The target is transcription elongation factor GreA from Paenibacillus.

Target sequence: MSHSPLDSARMQLIHQLVYFDEERFHILDNYFANERTKKIGEQFVEDYTRTLESIIANFEEESLHSVALIGSRVQTLDEGFEDSYTIVFPHQADPDRNQISFLAPFGFQLLLASQDESRTIETPIGSSNVQVRQVKYVNMGEPYDKPRL

Starting binder: DSISEEEVLRMMRKVWRLDAYGEDYFRLWLFIVYADDEDEEEVERLRRERREFLRRRARERLEERRRR

A model of the two together, with the target as the first chain:
Amino acid sequence: MSHSPLDSARMQLIHQLVYFDEERFHILDNYFANERTKKIGEQFVEDYTRTLESIIANFEEESLHSVALIGSRVQTLDEGFEDSYTIVFPHQADPDRNQISFLAPFGFQLLLASQDESRTIETPIGSSNVQVRQVKYVNMGEPYDKPRL
Amino acid sequence: DSISEEEVLRMMRKVWRLDAYGEDYFRLWLFIVYADDEDEEEVERLRRERREFLRRRARERLEERRRR
Repeated sequence: MSHSPLDSARMQLIHQLVYFDEERFHILDNYFANERTKKIGEQFVEDYTRTLESIIANFEEESLHSVALIGSRVQTLDEGFEDSYTIVFPHQADPDRNQISFLAPFGFQLLLASQDESRTIETPIGSSNVQVRQVKYVNMGEPYDKPRL
Repeated sequence: DSISEEEVLRMMRKVWRLDAYGEDYFRLWLFIVYADDEDEEEVERLRRERREFLRRRARERLEERRRR
């Protein structure tokens, strides 16, 4: 709370490691229901947490903004149209502010993208090619609600 | 004066990207995208139903914008 923005970001990423350690099997069982998709979920958790560990261990502003994390804002280009989205935990989702859960399909598919990377986004109605124009961590990655008392 | 198909398709994309229906919707998306060949008929039905839902929501959002 009284930390610099960079210190607060690092602390959020550490909290995310704890979150995934505690919630791994809940996420896999509830969101990745069959054997094929469970492998996708397992690979995601492994890749994401390894990335978190690497960024936390060699913590620099460049590393923090190097890939899309939960708490990052991502600028996209798709068929000539630019938009911006913030990837957040489910309780922070807010369509009016373009805050999308990392467990919403679009948010999930943007995780770990780098600036200038193109990704094929799979939708129920087809695929689209989305270029990631910019990635910036904006301190929206706290997994736990703050006490309200 | 009528809403163009291009506008509808762009709004359908926006609606889908910002959808926050939770784990039930995430599981539906995974099923549609990663289904085996044995599920092809059901997947095609679900894709059509989802497209129709998104088109309806997109038209509603575009109509709401015009009233403003």

All structures and binding outcomes here are computed predictions, not measurements.

## Design 1

True or false: with F26->Q and R27->Y in helix 2, the binder is predicted to bind less tightly than the starting design, our first incumbent. True, and by a wide margin. Binder F26 fills a hydrophobic patch of target Y31, F32, L103, A104, P105 and F108, while R27 hydrogen-bonds to the target's N30 backbone. Neither replacement holds a steady contact, and the binder shifts position.

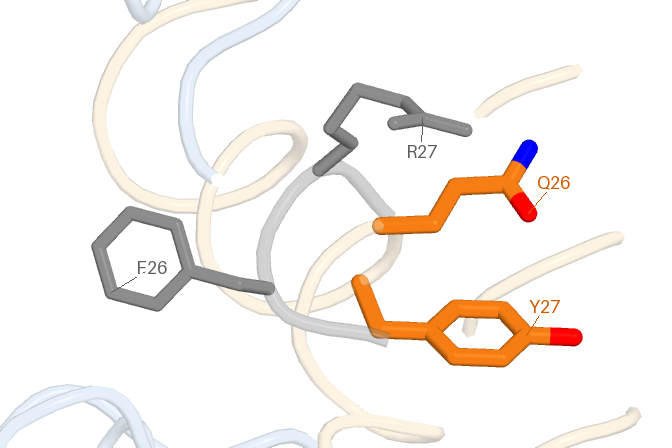
F26->Q and R27->Y, with the old binder laid onto the new pose, old side chains gray, new ones orange, and no target residue (otherwise blue) near enough to draw. Each close-up shows one of several predicted models, with close polar atoms joined by dashes; the description keeps to bonds found in a majority of the models.

## Design 2

Do L18->T in helix 1 and L30->T in helix 2 make predicted binding better or worse? Much worse. T18 still meets target Y85 and P95, trading N98 for I100, but T30 loses target F32 and only grazes T37. Threonine may be too short and polar to replace these leucines.

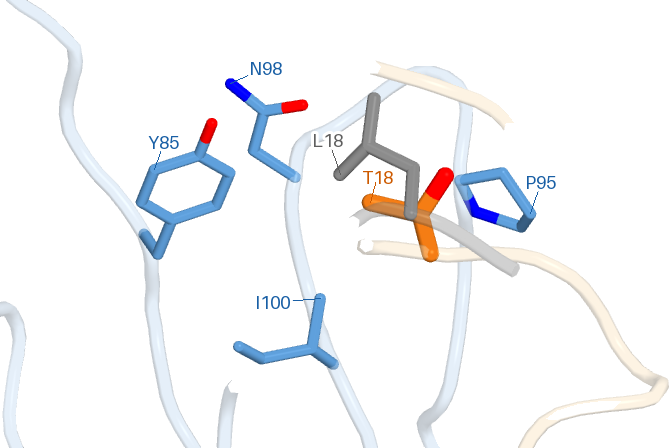
L18->T beside target Y85, P95, N98 and I100.

## Design 3

How do R13->K and L18->F in helix 1, with R51->K in helix 3, alter predicted recognition? It worsens sharply. Each keeps its target partners: D78 and E79 for K13, Y85, P95 and N98 for F18, and I125 for K51. Contacts with target F81, N30 and R36 fade elsewhere, but the edited sites offer no clear explanation.

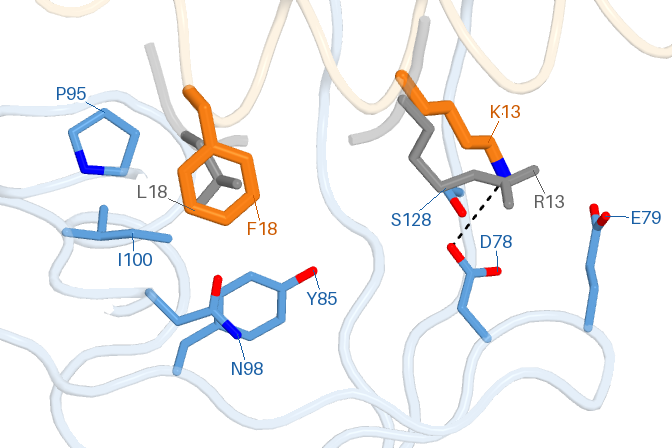
L18->F and R13->K near target D78, E79, Y85, P95 and N98.

## Design 4

True or false: R17->I, W29->F and R50->Q, one in each helix, weaken predicted binding. False; it tightens, and this becomes the incumbent. I17 gives up a salt bridge to target D78 but still rests on Y85 and F106. F29 drops a hydrogen bond to the target's E122 backbone but keeps P105, F108 and Q109, and Q50 stays on target P124. Binder K14 gains a salt bridge to target D83. The lost polar links seem dispensable, though no edit can take sole credit.

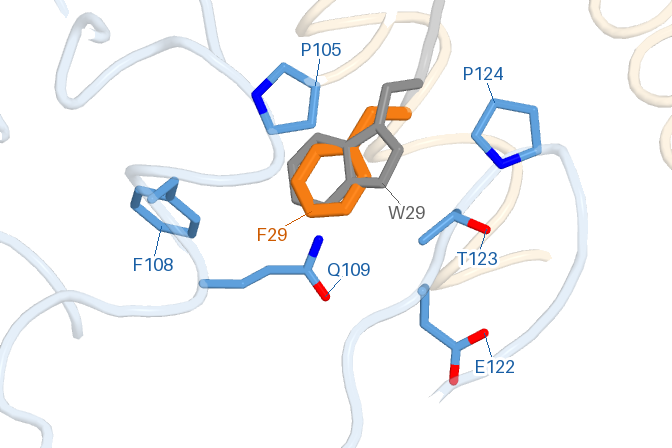
W29->F among target P105, F108, Q109 and E122.

## Design 5

Is predicted binding better or worse with F26->L in helix 2 and D36->P in the following loop? Worse. L26 retains target Y31, L103 and F108 but misses F32 and A104, and proline cannot keep the aspartate's salt bridge to target R36. Either loss could matter.

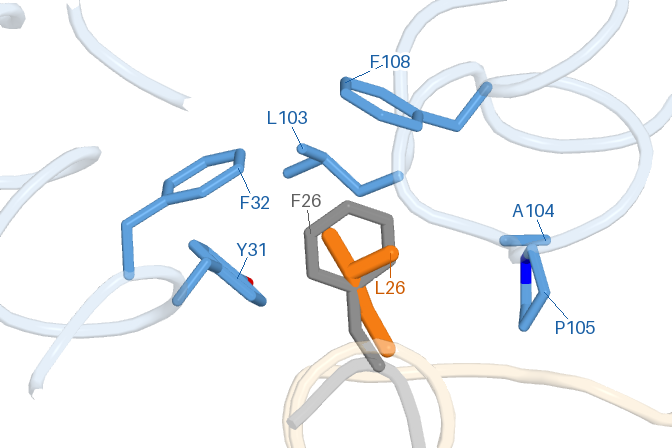
F26->L against target Y31, F32, L103, A104 and F108.

## Design 6

What do I17->K in helix 1 and V33->K in helix 2 do to predicted recognition? It is essentially unchanged, so the incumbent stays. K17 restores the salt bridge to target D78, and its long stem still lies on Y85 and F106. However, binder K14 loses target D83, and K33 only brushes target E122, where valine sat firmly. Gains and losses may cancel.

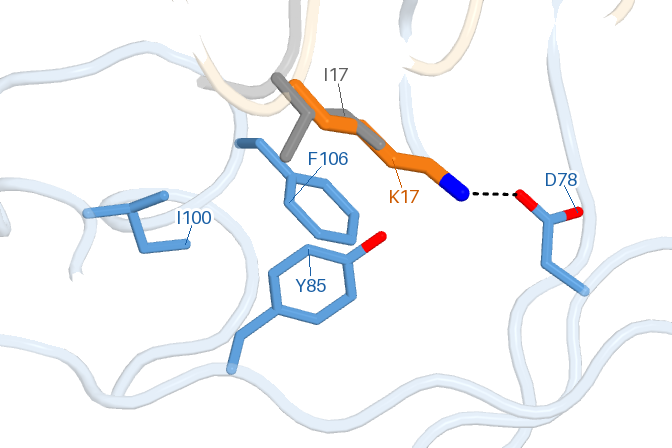
I17->K near target D78, Y85 and F106.

## Design 7

True or false: A20->G in the first loop and F29->Q in helix 2 loosen predicted binding. True, considerably. G20 loses alanine's faint touch on target A104 and P105. Q29 recovers the hydrogen bond to the target's E122 backbone and keeps P105, but leaves F108 and Q109. That bond is probably a poor substitute for an aromatic ring, though glycine's flexibility may also cost something.

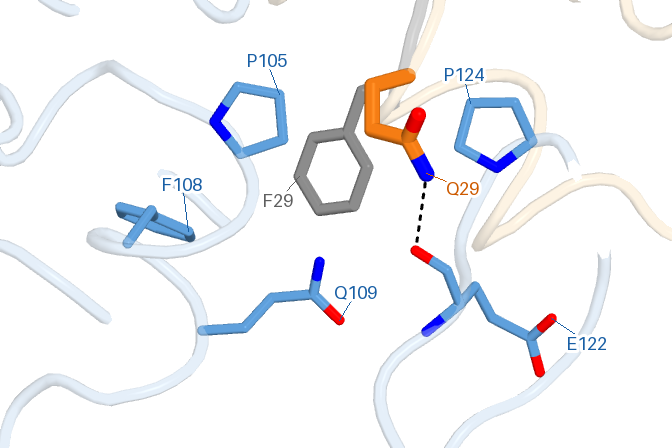
F29->Q beside target P105, F108, Q109 and E122.

## Design 8

Tell me whether Y21->Q in the first loop and E23->K in helix 2 leave predicted binding better or worse. Better, and both edits carry forward. Where tyrosine only skimmed target A104, Q21 nestles against I100 and A104 and hydrogen-bonds to the backbone of Q99 and S101. Its slim amide seems well suited to reaching that backbone. K23 stays against target N30 and Y31, adding a hydrogen bond to N30.

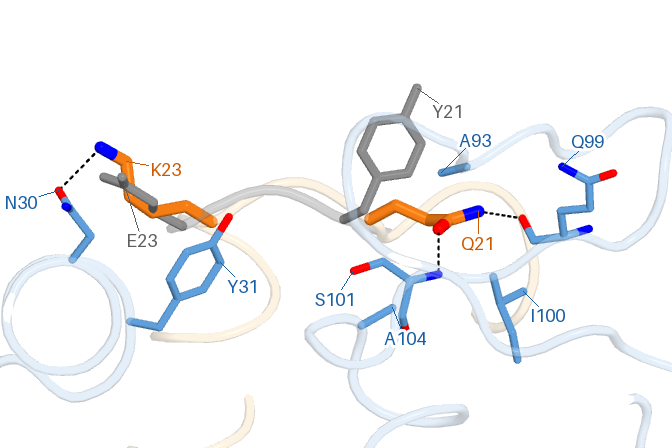
Y21->Q and E23->K with target N30, Y31, Q99, I100, S101 and A104.

## Design 9

How does predicted recognition respond to I17->V and D19->F in helix 1, plus F26->N and Y34->S in helix 2? It deteriorates badly. V17 keeps target Y85 and F106, and F19 settles onto target P95. But N26 retains only Y31 from the target's hydrophobic patch, with a hydrogen bond to the L103 backbone. S34 loses Y34's packing on target I40 and its backbone hydrogen bond to R36. Losing these aromatic rings is the likeliest cause.

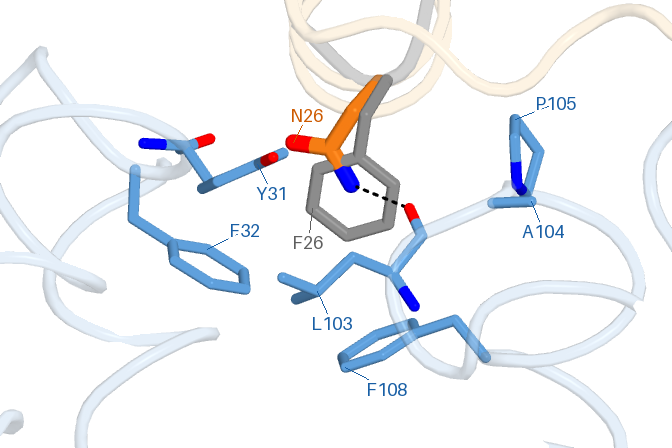
F26->N facing target Y31, F32, L103 and F108.

## Design 10

True or false: Q21->G in the first loop and V33->I in helix 2 reduce predicted affinity. True. I33 meets target E122 just as valine does, whereas G21 gives up glutamine's whole grip on target Q99, I100, S101 and A104. That points to position 21.

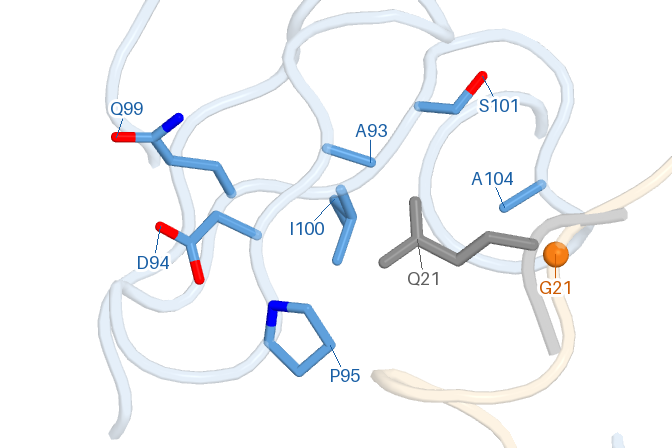
Q21->G opposite target Q99, I100, S101 and A104.

## Design 11

Take R13->K in helix 1, A20->M in the first loop, D24->E in helix 2 and D39->E in helix 3: is predicted binding better or worse? Better, giving a new incumbent. K13 keeps the salt bridge to target D78, lets go of E79 and hydrogen-bonds to S128. E39 reaches target R36 for a new salt bridge, plausibly thanks to its extra length. M20 only grazes target P105, and position 24 still has no steady partner. Binder L9 and R51 also settle on target I125, so the source of the gain is uncertain.

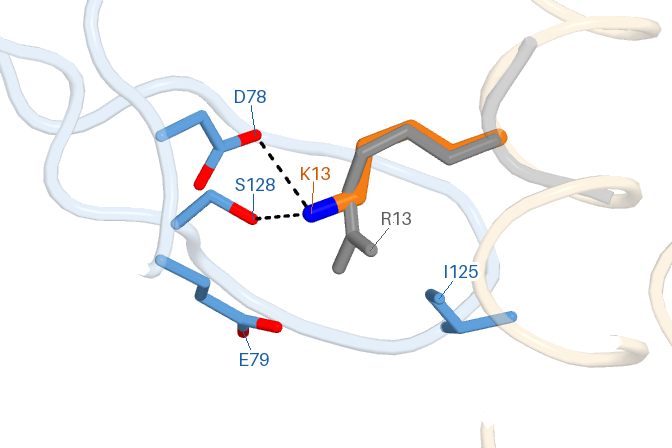
R13->K near target D78, E79 and S128.

## Design 12

How do K23->P and Y25->S, early in helix 2, affect predicted recognition? It stays about level, and the incumbent remains. P23 loses the hydrogen bond to target N30 but keeps Y31, while S25, like tyrosine, only brushes target P105. Neither that bond nor that ring appears essential, and proline is often tolerated near a helix's start.

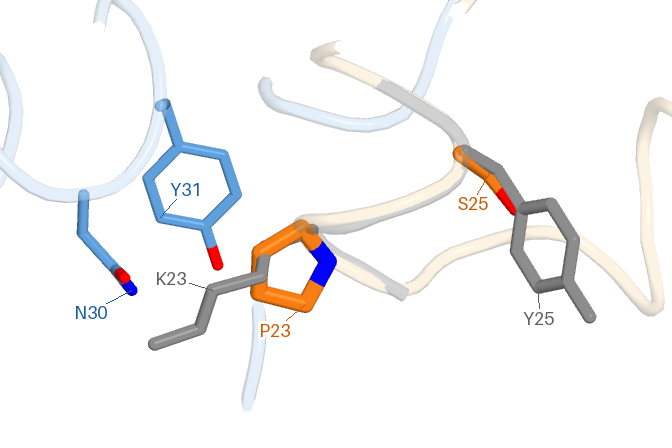
K23->P and Y25->S near target N30 and Y31.

## Design 13

True or false: R10->W and K14->L in helix 1, F26->L in helix 2 and E39->N in helix 3 lower predicted affinity. True. W10 keeps arginine's contact with target F81, but L14 forfeits the salt bridge to target D83 and the hydrogen bond to Y85. N39 loses target R36, and L26 again misses target F32 and A104. Lost charge pairing and a less well filled patch may both contribute.

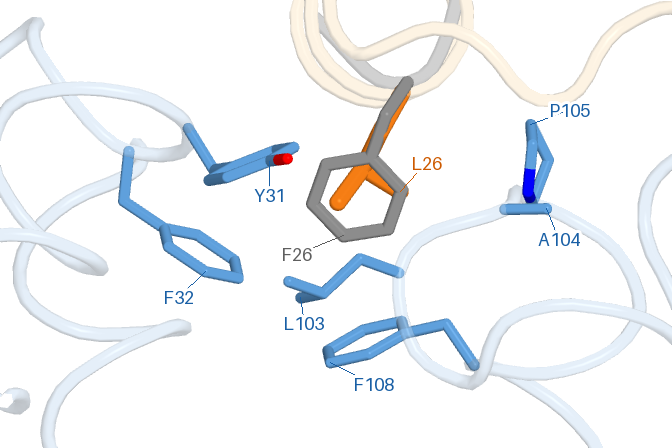
F26->L amid target Y31, F32, L103, A104, P105 and F108.

## Design 14

Do W16->F in helix 1 and Q21->R in the first loop leave predicted binding better or worse? Worse. F16 keeps tryptophan's target partners P105, F106, T123 and P124. R21 leans on target P95 instead of I100 and A104, abandoning the backbone hydrogen bonds to Q99 and S101. Glutamine's fit again looks important, although the smaller ring at 16 could share the blame.

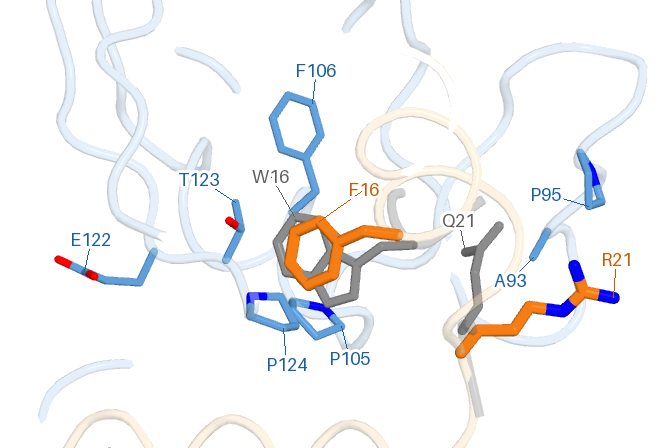
W16->F and Q21->R with target P95, P105, F106, T123 and P124.

## Design 15

How is predicted recognition altered by A35->L in the second loop, with Q50->K and R51->Q in helix 3? It falls steeply. K50 and Q51 preserve the contacts around target P124 and I125. L35 loses alanine's light touch on target R36, and binder Y34 and E39 lose their bonds to that arginine too. A bulkier residue may disturb the loop, though this design does not isolate it.

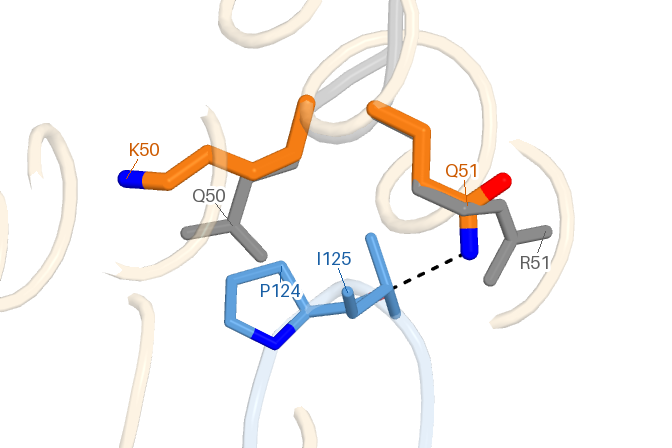
R51->Q and Q50->K beside target P124 and I125.

## Design 16

True or false: W16->S and I17->V in helix 1, M20->L in the first loop and R27->S in helix 2 weaken predicted binding. True. S16 holds target P124 but vacates P105, F106 and T123, and S27 loses the hydrogen bond to the target's N30 backbone. V17 and L20 keep their predecessors' contacts, so the small serines are the likelier cause.

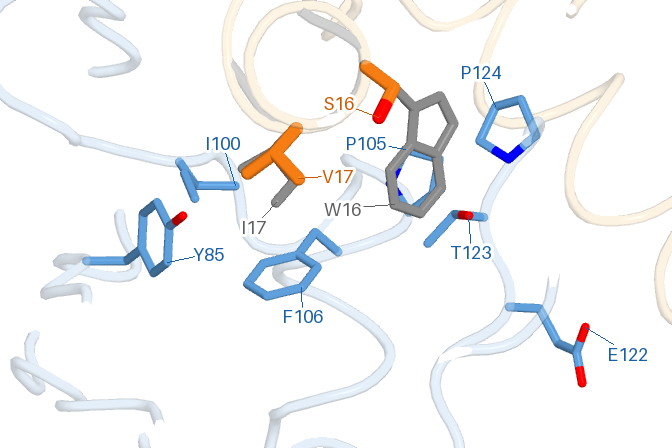
W16->S and I17->V near target Y85, P105, F106, T123 and P124.

## Design 17

Tell me whether I17->L, L30->S and L54->Q, one per helix, make predicted binding better or worse. Far worse. L17 keeps target F106 but loses Y85, S30 keeps target T37 but loses F32, and Q54 leaves target P124. Each edit removes hydrophobic packing, and the loss at position 30 echoes design 2.

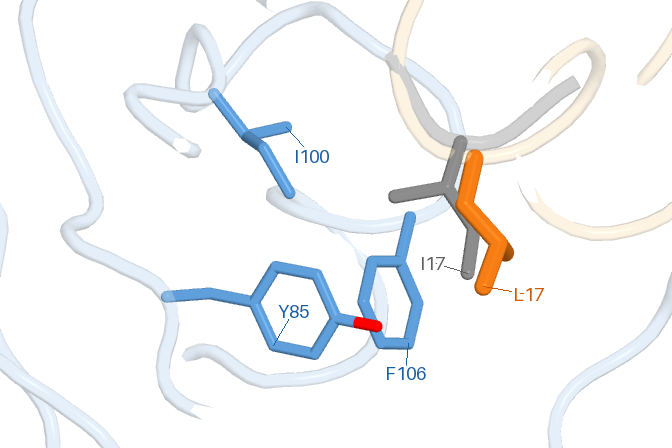
I17->L beside target Y85, I100 and F106.

## Design 18

What happens to predicted recognition with R10->Y in helix 1, F26->I and L30->H in helix 2, and R47->L in helix 3? It worsens. Y10 keeps target F81 and adds a hydrogen bond to D83. H30 keeps target F32 and T37 and bonds to the Y31 backbone, while L47 gains target P124. Yet I26 loses target F32, P105 and F108, which may outweigh those additions.

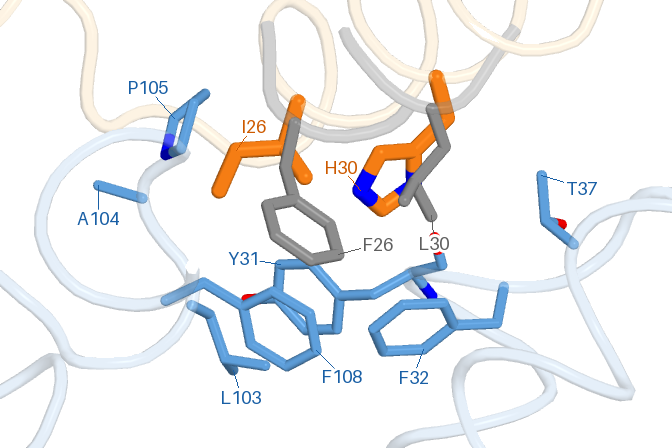
F26->I and L30->H with target Y31, F32, T37, L103, P105 and F108.

## The best design and what GreA wants

The overall best is design 11, which also carries the edits of designs 4 and 8. It is predicted to bind far better than the start, with a confidently modelled interface.

Final sequence: DSISEEEVLRMMKKVWILDMQGKEYFRLFLFIVYADDEEEEEVERLRREQREFLRRRARERLEERRRR

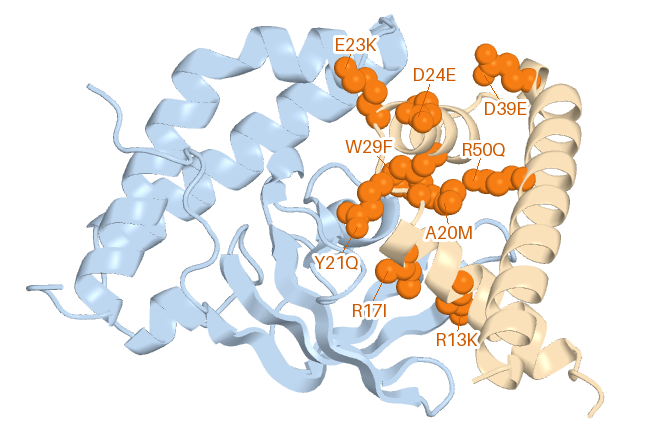
The final complex, with the target pale blue, the binder pale orange and side chains that differ from the start as orange spheres.

The predictions favor a hydrophobic center, although edits always came in groups and individual roles are inferred. Binder F26 covers the target patch around Y31, F32, L103 and F108, and every design replacing it fares worse. Around it, they favor W16 on target P105 and F106, an aromatic ring at 29 on target P105 and Q109, L30 on target F32, and Y34 on target I40. Binder positions 17 and 18 suit side chains that lie along target Y85, as I17 and L18 do.

At the edges, the predictions favor binder Q21 for the target's Q99 and S101 backbone, R27 for its N30 backbone, positive charges at 13 and 14 for target D78 and D83, and acids at 36 and 39 for target R36. Binder positions 23 and 25 look tolerant. The changes to avoid are small polar residues at the hydrophobic positions, replacement of Q21, and perhaps bulk at binder position 35. In these models, an extra hydrogen bond does not make up for lost central packing.